# Substitutions in a nanobody against a DUF5615 protein

The target is a DUF5615 domain-containing protein from Bacteroidota.

Target sequence: MRTELLLDANLSWKSTAVLKRYFDDCFHVDCVNSLKVPAKDWEIWEYAKQHNLLMVINDSDFLNLLLIKGFPPKVILLKIGNQSKTTIENLLIKTKTQIEELQIAEEYGILEIIG

Starting nanobody, numbered sequentially along the chain: EVKLVESGGGLVQPGGSLRLSCAASGRIDSDSTMGWYRQTPGKQRDLVAGILNDGIAVYGDSVKGRFTISRDNTKNTVYLQMNSLKPEDTAVYYCAAQRGSSFREEAFDYWGQGTQVTVSS

Structure prediction before any mutation:
């Protein structure tokens, strides 16, 4: 199963280049041609669902959609406060095994990273 | 050689809250994973929540947003704060632990005896 990330707008698009070295691919919502800038939360949700992407988010607004709609898409929730681009990149890389398990898990759809 | 002791179960009204605790005795490595599963009669055990030593956590779909797993590594104890309880949450809740970092059920080697949670008016 491919493990491909979709970074929410609040995260640095520059991280895609770094994360592509560790995951099968990495996209950013502001860089995807089929999404307007800014895209609405439900549009990002549907895009991630349709393309089997793991959403990486750092705020609770998407959590409401997940509570109502369930998964897919699978979600990586960063509950770490304000952190540098490099810190976020390192946390995701460190967590690669759990992210790969999240992609194939049947009983859960959220992986929380708490700093 | 790891023993898990659950506490905090009981009877609660719908909408209420409970906090489960699970204390582990014995040595648990820094890469250990702890979690909670639940089971109703005649059904398979379901993941409620899991947590790594460094705070990475997962939640079952039916409890996300209502339950919070946390861990005190100095006491080798994992907690489950259960809010907005529903009759569907009625089950025996089991604490589980492993010496690895996977959230897969089959990776958990140690299991508690379970504590009953009943949500009923």
């Amino acid at each position: 199963m491919r493990t491909e990330l979709l970074l929410d707008a609040n995260l640095s698009w520059k991280s895609t280049a770094v994360l592509k070295r560790y995951f099968d691919d990495c996209f950013h919502v502001d860089c995807v041609n089929s999404l307007k800038v800014p895209a609405k939360d439900w549009e990002i949700w549907e895009y991630a669902k349709q393309h089997n992407l793991l959403m990486v988010i750092n705020d609770s607004d998407f959590l409401n959609l997940l509570l109502i709609k369930g998964f897919p898409p699978k979600v990586i929730l960063l509950k770490i406060g304000n952190q540098s681009k490099t810190t976020i990149e390192n946390l995701l890389i460190k967590t690669k095994t759990q992210i790969e398990e999240l992609q194939i898990a049947e009983e859960y759809g959220i992986l929380e990273i708490i700093g | 050689e790891v023993k898990l002791v659950e506490s905090g179960g009981g009877l609660v009204q719908p909408g209420g809250s409970l906090r489960l605790s699970c204390a582990a005795s014995g040595r648990i490595d820094s890469d250990s994973t702890m979690g909670w599963y639940r089971q109703t009669p005649g059904k398979q055990r379901d993941l409620v929540a899991g947590i790594l030593n460094d705070g990475i956590a997962v939640y079952g779909d039916s409890v996300k947003g209502r339950f919070t797993i946390s861990r005190d590594n100095t006491k080798n104890t994992v907690y489950l704060q259960m809010n907005s309880l529903k009759p569907e949450d009625t089950a025996v809740y089991y604490c589980a632990a492993q010496r690895g970092s996977s959230f897969r059920e089959e990776a958990f080697d140690y299991w508690g005896q379970g504590t009953q949670v009943t949500v009923s008016s």

All structures and binding effects here are predicted; none are measured.

Trial 1. R104L in the binder, compared with the starting design, gives about the same predicted binding. In the CDR3 loop, arginine only grazes target E101, while leucine rests against it. Elsewhere, binder K64 loses its hydrogen bond to the backbone of target L66. The starting design stays.

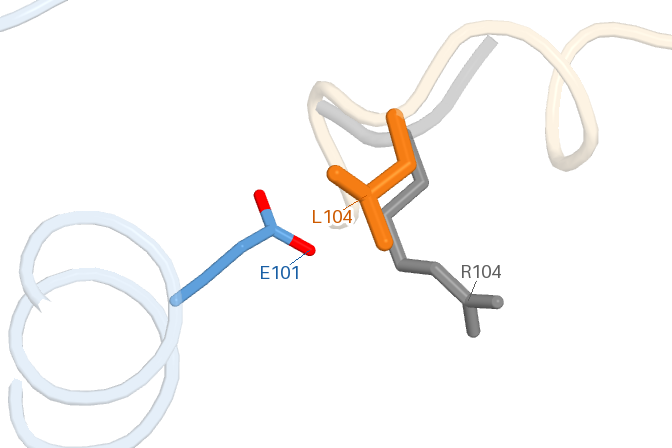
R104L beside target E101, with the old side chain gray, the new one orange and target residues blue. Throughout, dashed lines are the polar contacts of just the one model drawn; some don't hold up in repeat predictions, and the text doesn't count them.

Trial 2. S101G is a predicted gain for binding. This CDR3 serine hydrogen-bonds to Q98, on a target helix, through both backbone and side chain. Glycine keeps only the backbone bond, and binder K64 loses contact with target I110. Lost contacts do not explain a gain, but glycine's small size or flexibility may let the loop settle more comfortably. This becomes the best design so far.

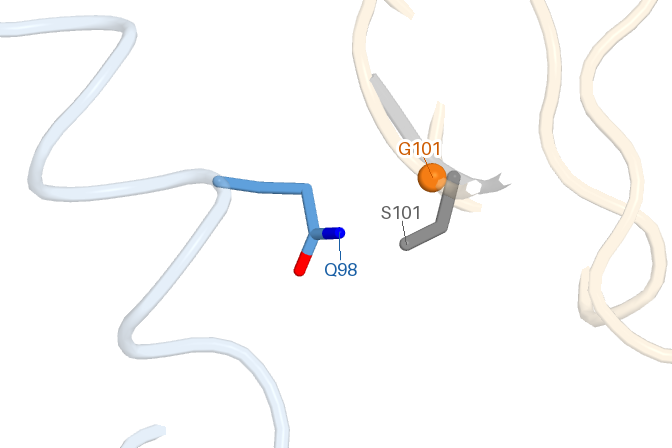
S101G beside target Q98.

Trial 3. With I56R, predicted binding weakens sharply. The CDR2 isoleucine nestles against target T95 and L111, whereas the arginine variant cannot be placed reliably on the target. A long, charged side chain probably suits this largely nonpolar spot poorly.

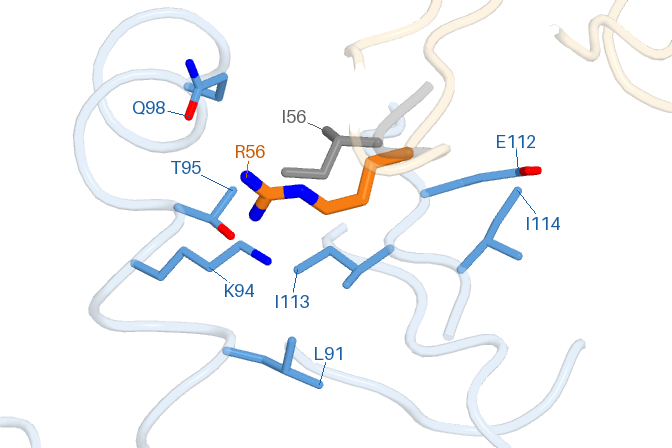
I56R laid onto the earlier pose, among target residues including T95, L111 and I113.

Trial 4. The substitution is G101N, and the binder's predicted hold is looser. Asparagine keeps the backbone hydrogen bond to target Q98, and binder K64 even regains contact with target I110. The cost may lie in loop shape, since no contact is lost.

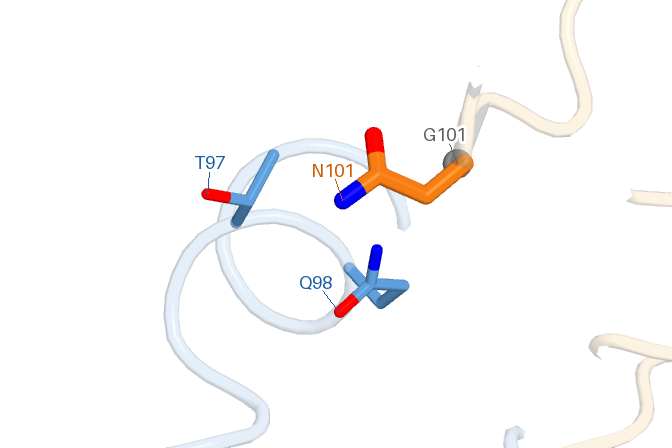
G101N beside target T97 and Q98.

Trial 5. A57G, compared with the best design so far, produces looser predicted binding. Both residues link CDR2 to the target strand at E112 by a hydrogen bond between backbones. With that contact unchanged, one possible reason is that glycine makes this stretch floppier and costlier to hold in place.

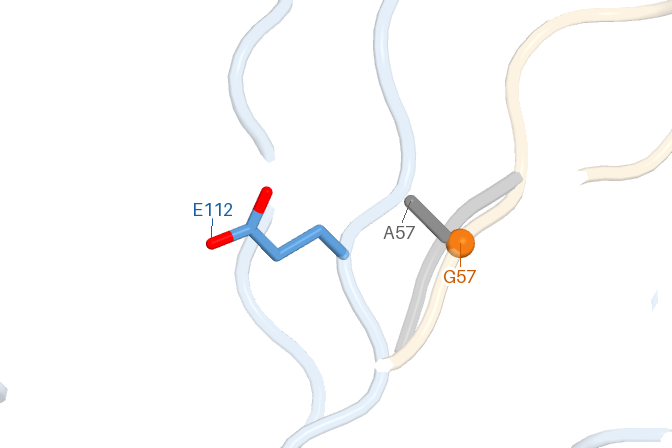
A57G beside target E112.

Trial 6. F103Y is a large predicted loss for binding. The CDR3 phenylalanine lies against target Y108 while its backbone hydrogen-bonds to target E101. Tyrosine adds just a hydroxyl, yet no dependable bound arrangement emerges. There may be no room or hydrogen-bonding partner for that group.

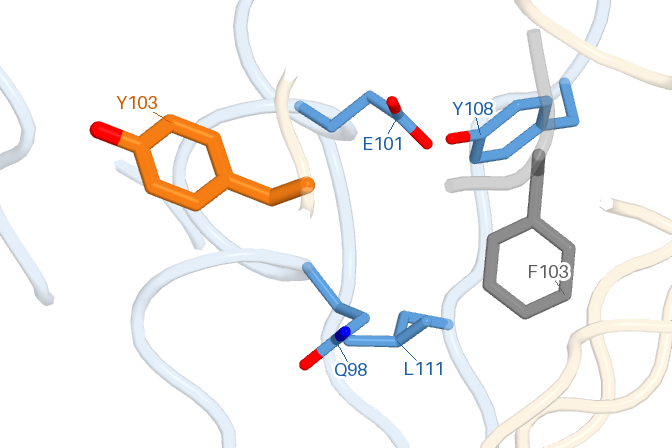
F103Y laid onto the earlier pose, with target Q98, E101, Y108 and L111.

Trial 7. With I56N, predicted binding falls steeply. Isoleucine's packing against target T95 and L111 gives way to a complex too uncertain to interpret. Asparagine is similar in size but polar, which suggests that nonpolar character matters here.

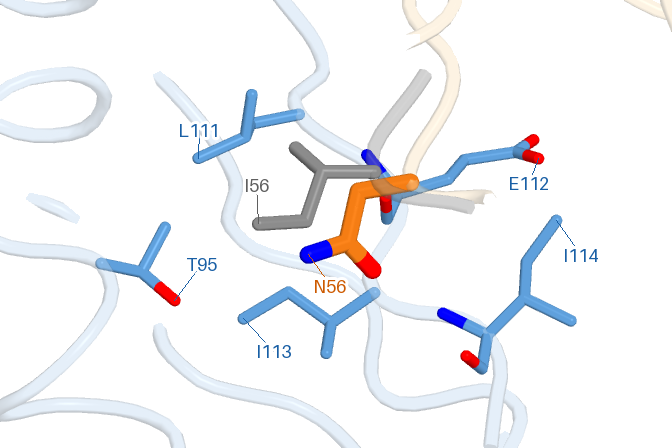
I56N laid onto the earlier pose, with target T95 and L111 through I114.

Trial 8. The substitution is I56T, and the predicted hold is far looser. Threonine still touches target L111 but no longer T95, and binder K64 loses its hydrogen bond to target L66. Threonine branches like isoleucine but is shorter and more polar, so branching alone seems insufficient.

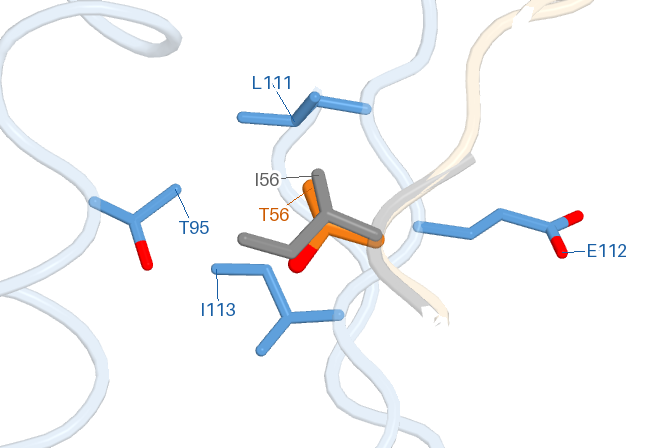
I56T with target T95, L111, E112 and I113.

Trial 9. A57Y, set against the best design so far, gives roughly equivalent predicted binding. Tyrosine keeps the backbone bond to target E112 and adds packing against target I114. Binder G55 gains a backbone bond to I114 too, while binder K64 and F103 pick up target I110 and Q98, respectively. However, binder D54 loses its salt bridge to target K94, and binder I56 parts from target T95. These changes may cancel out, and alanine stays.

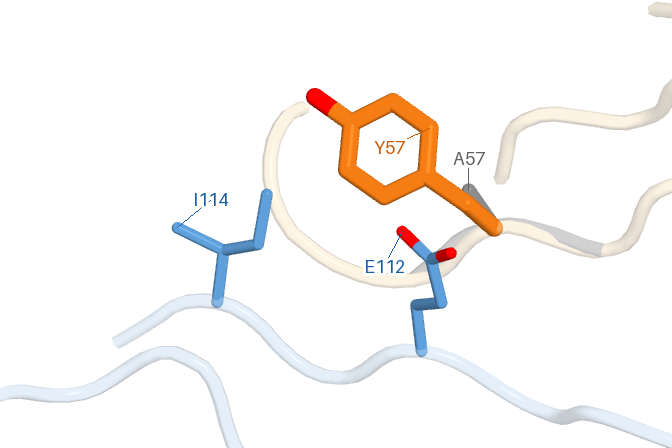
A57Y with target E112 and I114.

Trial 10. G101R is a predicted loss for binding. Like glycine, arginine bonds to target Q98 through its backbone. Its long side chain finds no new partner, so it may only burden the loop.

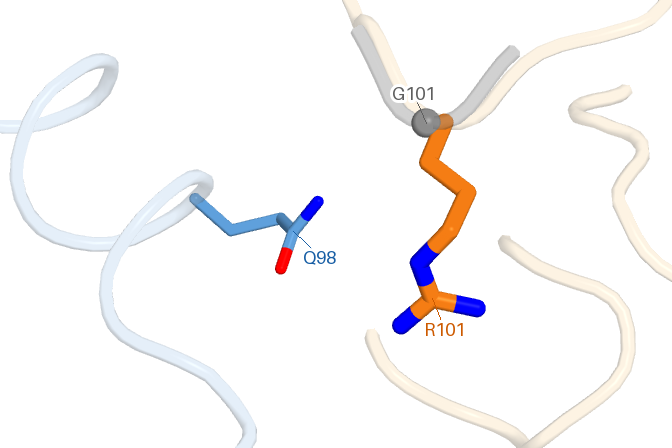
G101R beside target Q98.

Trial 11. With V58M, predicted binding weakens greatly. The CDR2 valine sits against target Y108 and L111, while the methionine variant finds no convincing placement. Both residues are hydrophobic, so the likelier trouble is methionine's length in a snug space.

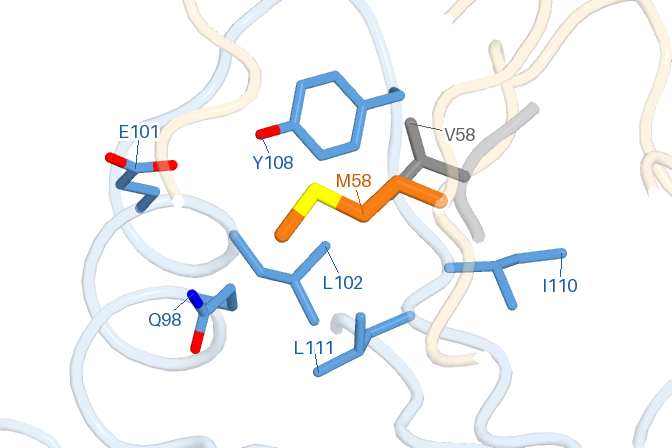
V58M among target residues including Y108, I110 and L111.

Trial 12. The substitution is V58L, and the predicted hold is much looser. Leucine is only one carbon larger than the valine that touches target Y108 and L111, but it branches farther from the backbone, and the modelled complex is again unreliable. Together with methionine, this suggests a strict shape requirement.

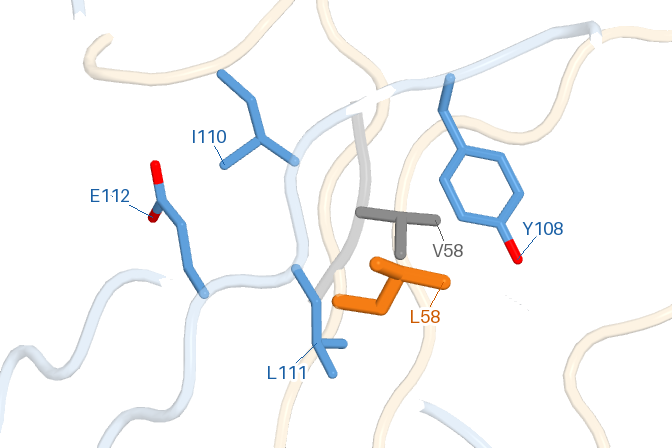
V58L with target Y108, I110, L111 and E112.

Trial 13. G101Q, compared with the best design so far, produces weaker predicted binding. The backbone bond to target Q98 survives, and glutamine's amide adds nothing. The contacts leave the loss unexplained, though it fits a loop that prefers no side chain here.

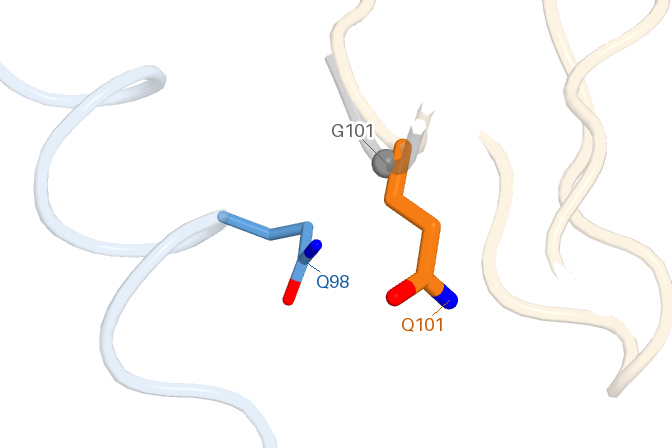
G101Q beside target Q98.

Trial 14. G101F is a large predicted loss for binding. Where glycine brings the backbone up to target Q98, phenylalanine leaves the binder's position uncertain. A bulky, rigid ring is plausibly even harder to accommodate than the polar side chains tried here.

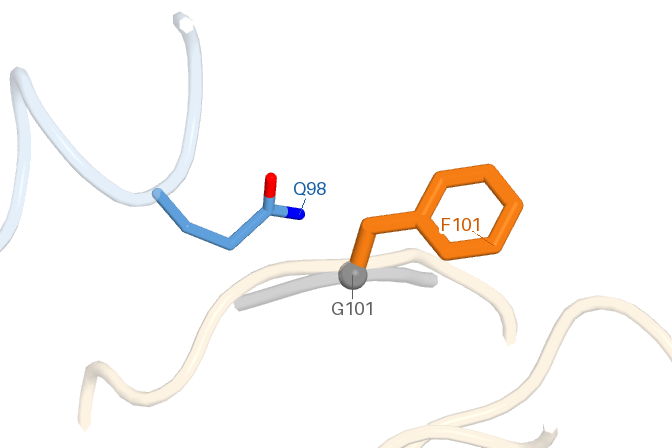
G101F beside target Q98.

Trial 15. With D54P, predicted binding improves. The CDR2 aspartate's salt bridge to target K94 is replaced by proline packing against the same lysine. Binder G55 gains a hydrogen bond between its backbone and that of target I114, and binder F103 gains contact with target Q98. Proline restricts the backbone and may hold CDR2 in a shape that pairs well with the target strand. D54P joins S101G in the best design so far.

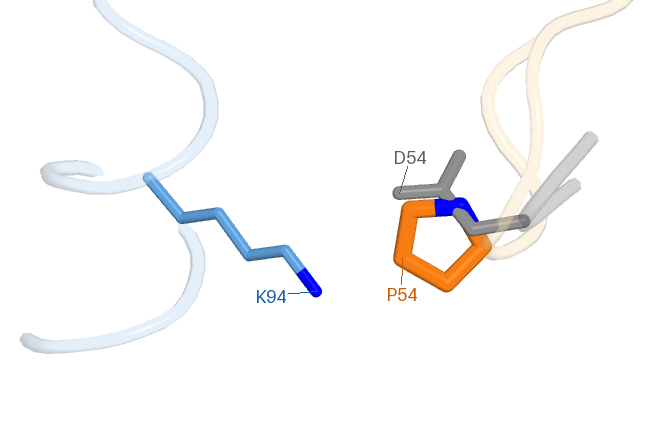
D54P beside target K94.

Trial 16. The substitution is R104H, and the predicted hold is looser. In the best design so far, R104 now lies against target E101 and forms a salt bridge with it. Histidine makes only a backbone hydrogen bond there, although binder K64 regains target I110. Shorter and mostly uncharged, histidine probably cannot replace the charge pairing. That pairing is absent in the starting design, which may be why leucine is tolerated there. Arginine stays.

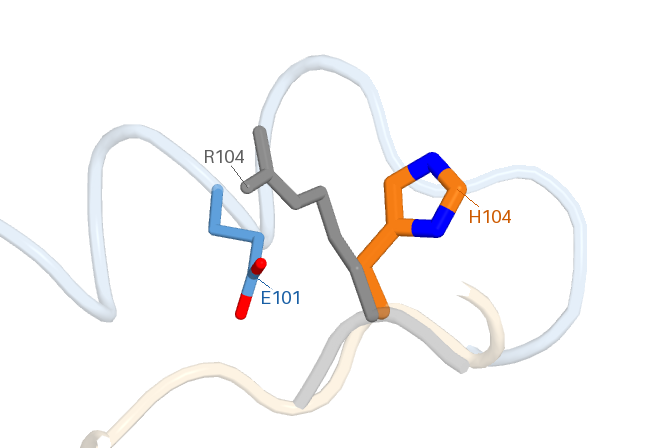
R104H beside target E101.

The best design overall carries D54P/S101G. It is predicted to bind far better than the start, with moderate confidence in the modelled interface.

Final sequence: EVKLVESGGGLVQPGGSLRLSCAASGRIDSDSTMGWYRQTPGKQRDLVAGILNPGIAVYGDSVKGRFTISRDNTKNTVYLQMNSLKPEDTAVYYCAAQRGGSFREEAFDYWGQGTQVTVSS

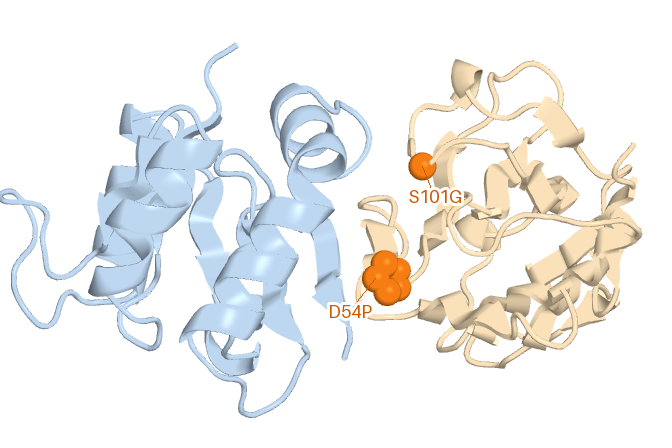
The whole final complex, with the target pale blue, the binder pale orange and the substitutions D54P/S101G as orange spheres.

For this target, the predictions favor a binder that pairs its CDR2 backbone with the target strand, G55 with I114 and A57 with E112, and sets closely fitted nonpolar side chains alongside. These are binder I56 against target T95 and L111, V58 against target Y108 and L111, and F103 against target Q98 and Y108. Every replacement tried at these three positions is a large predicted loss, which argues against polarity or charge at 56, longer side chains at 58 and a ring hydroxyl at 103.

Around that core, the predictions favor proline at binder position 54 over the salt-bridging aspartate, and glycine at 101 over every side chain tried. Glycine is unfavorable at 57, where alanine or tyrosine serves better. At 104, arginine is preferred to histidine when it can pair with target E101. Binder framework residues L47, D61 and K64 also touch the target, but no trial tests which side chains suit them best.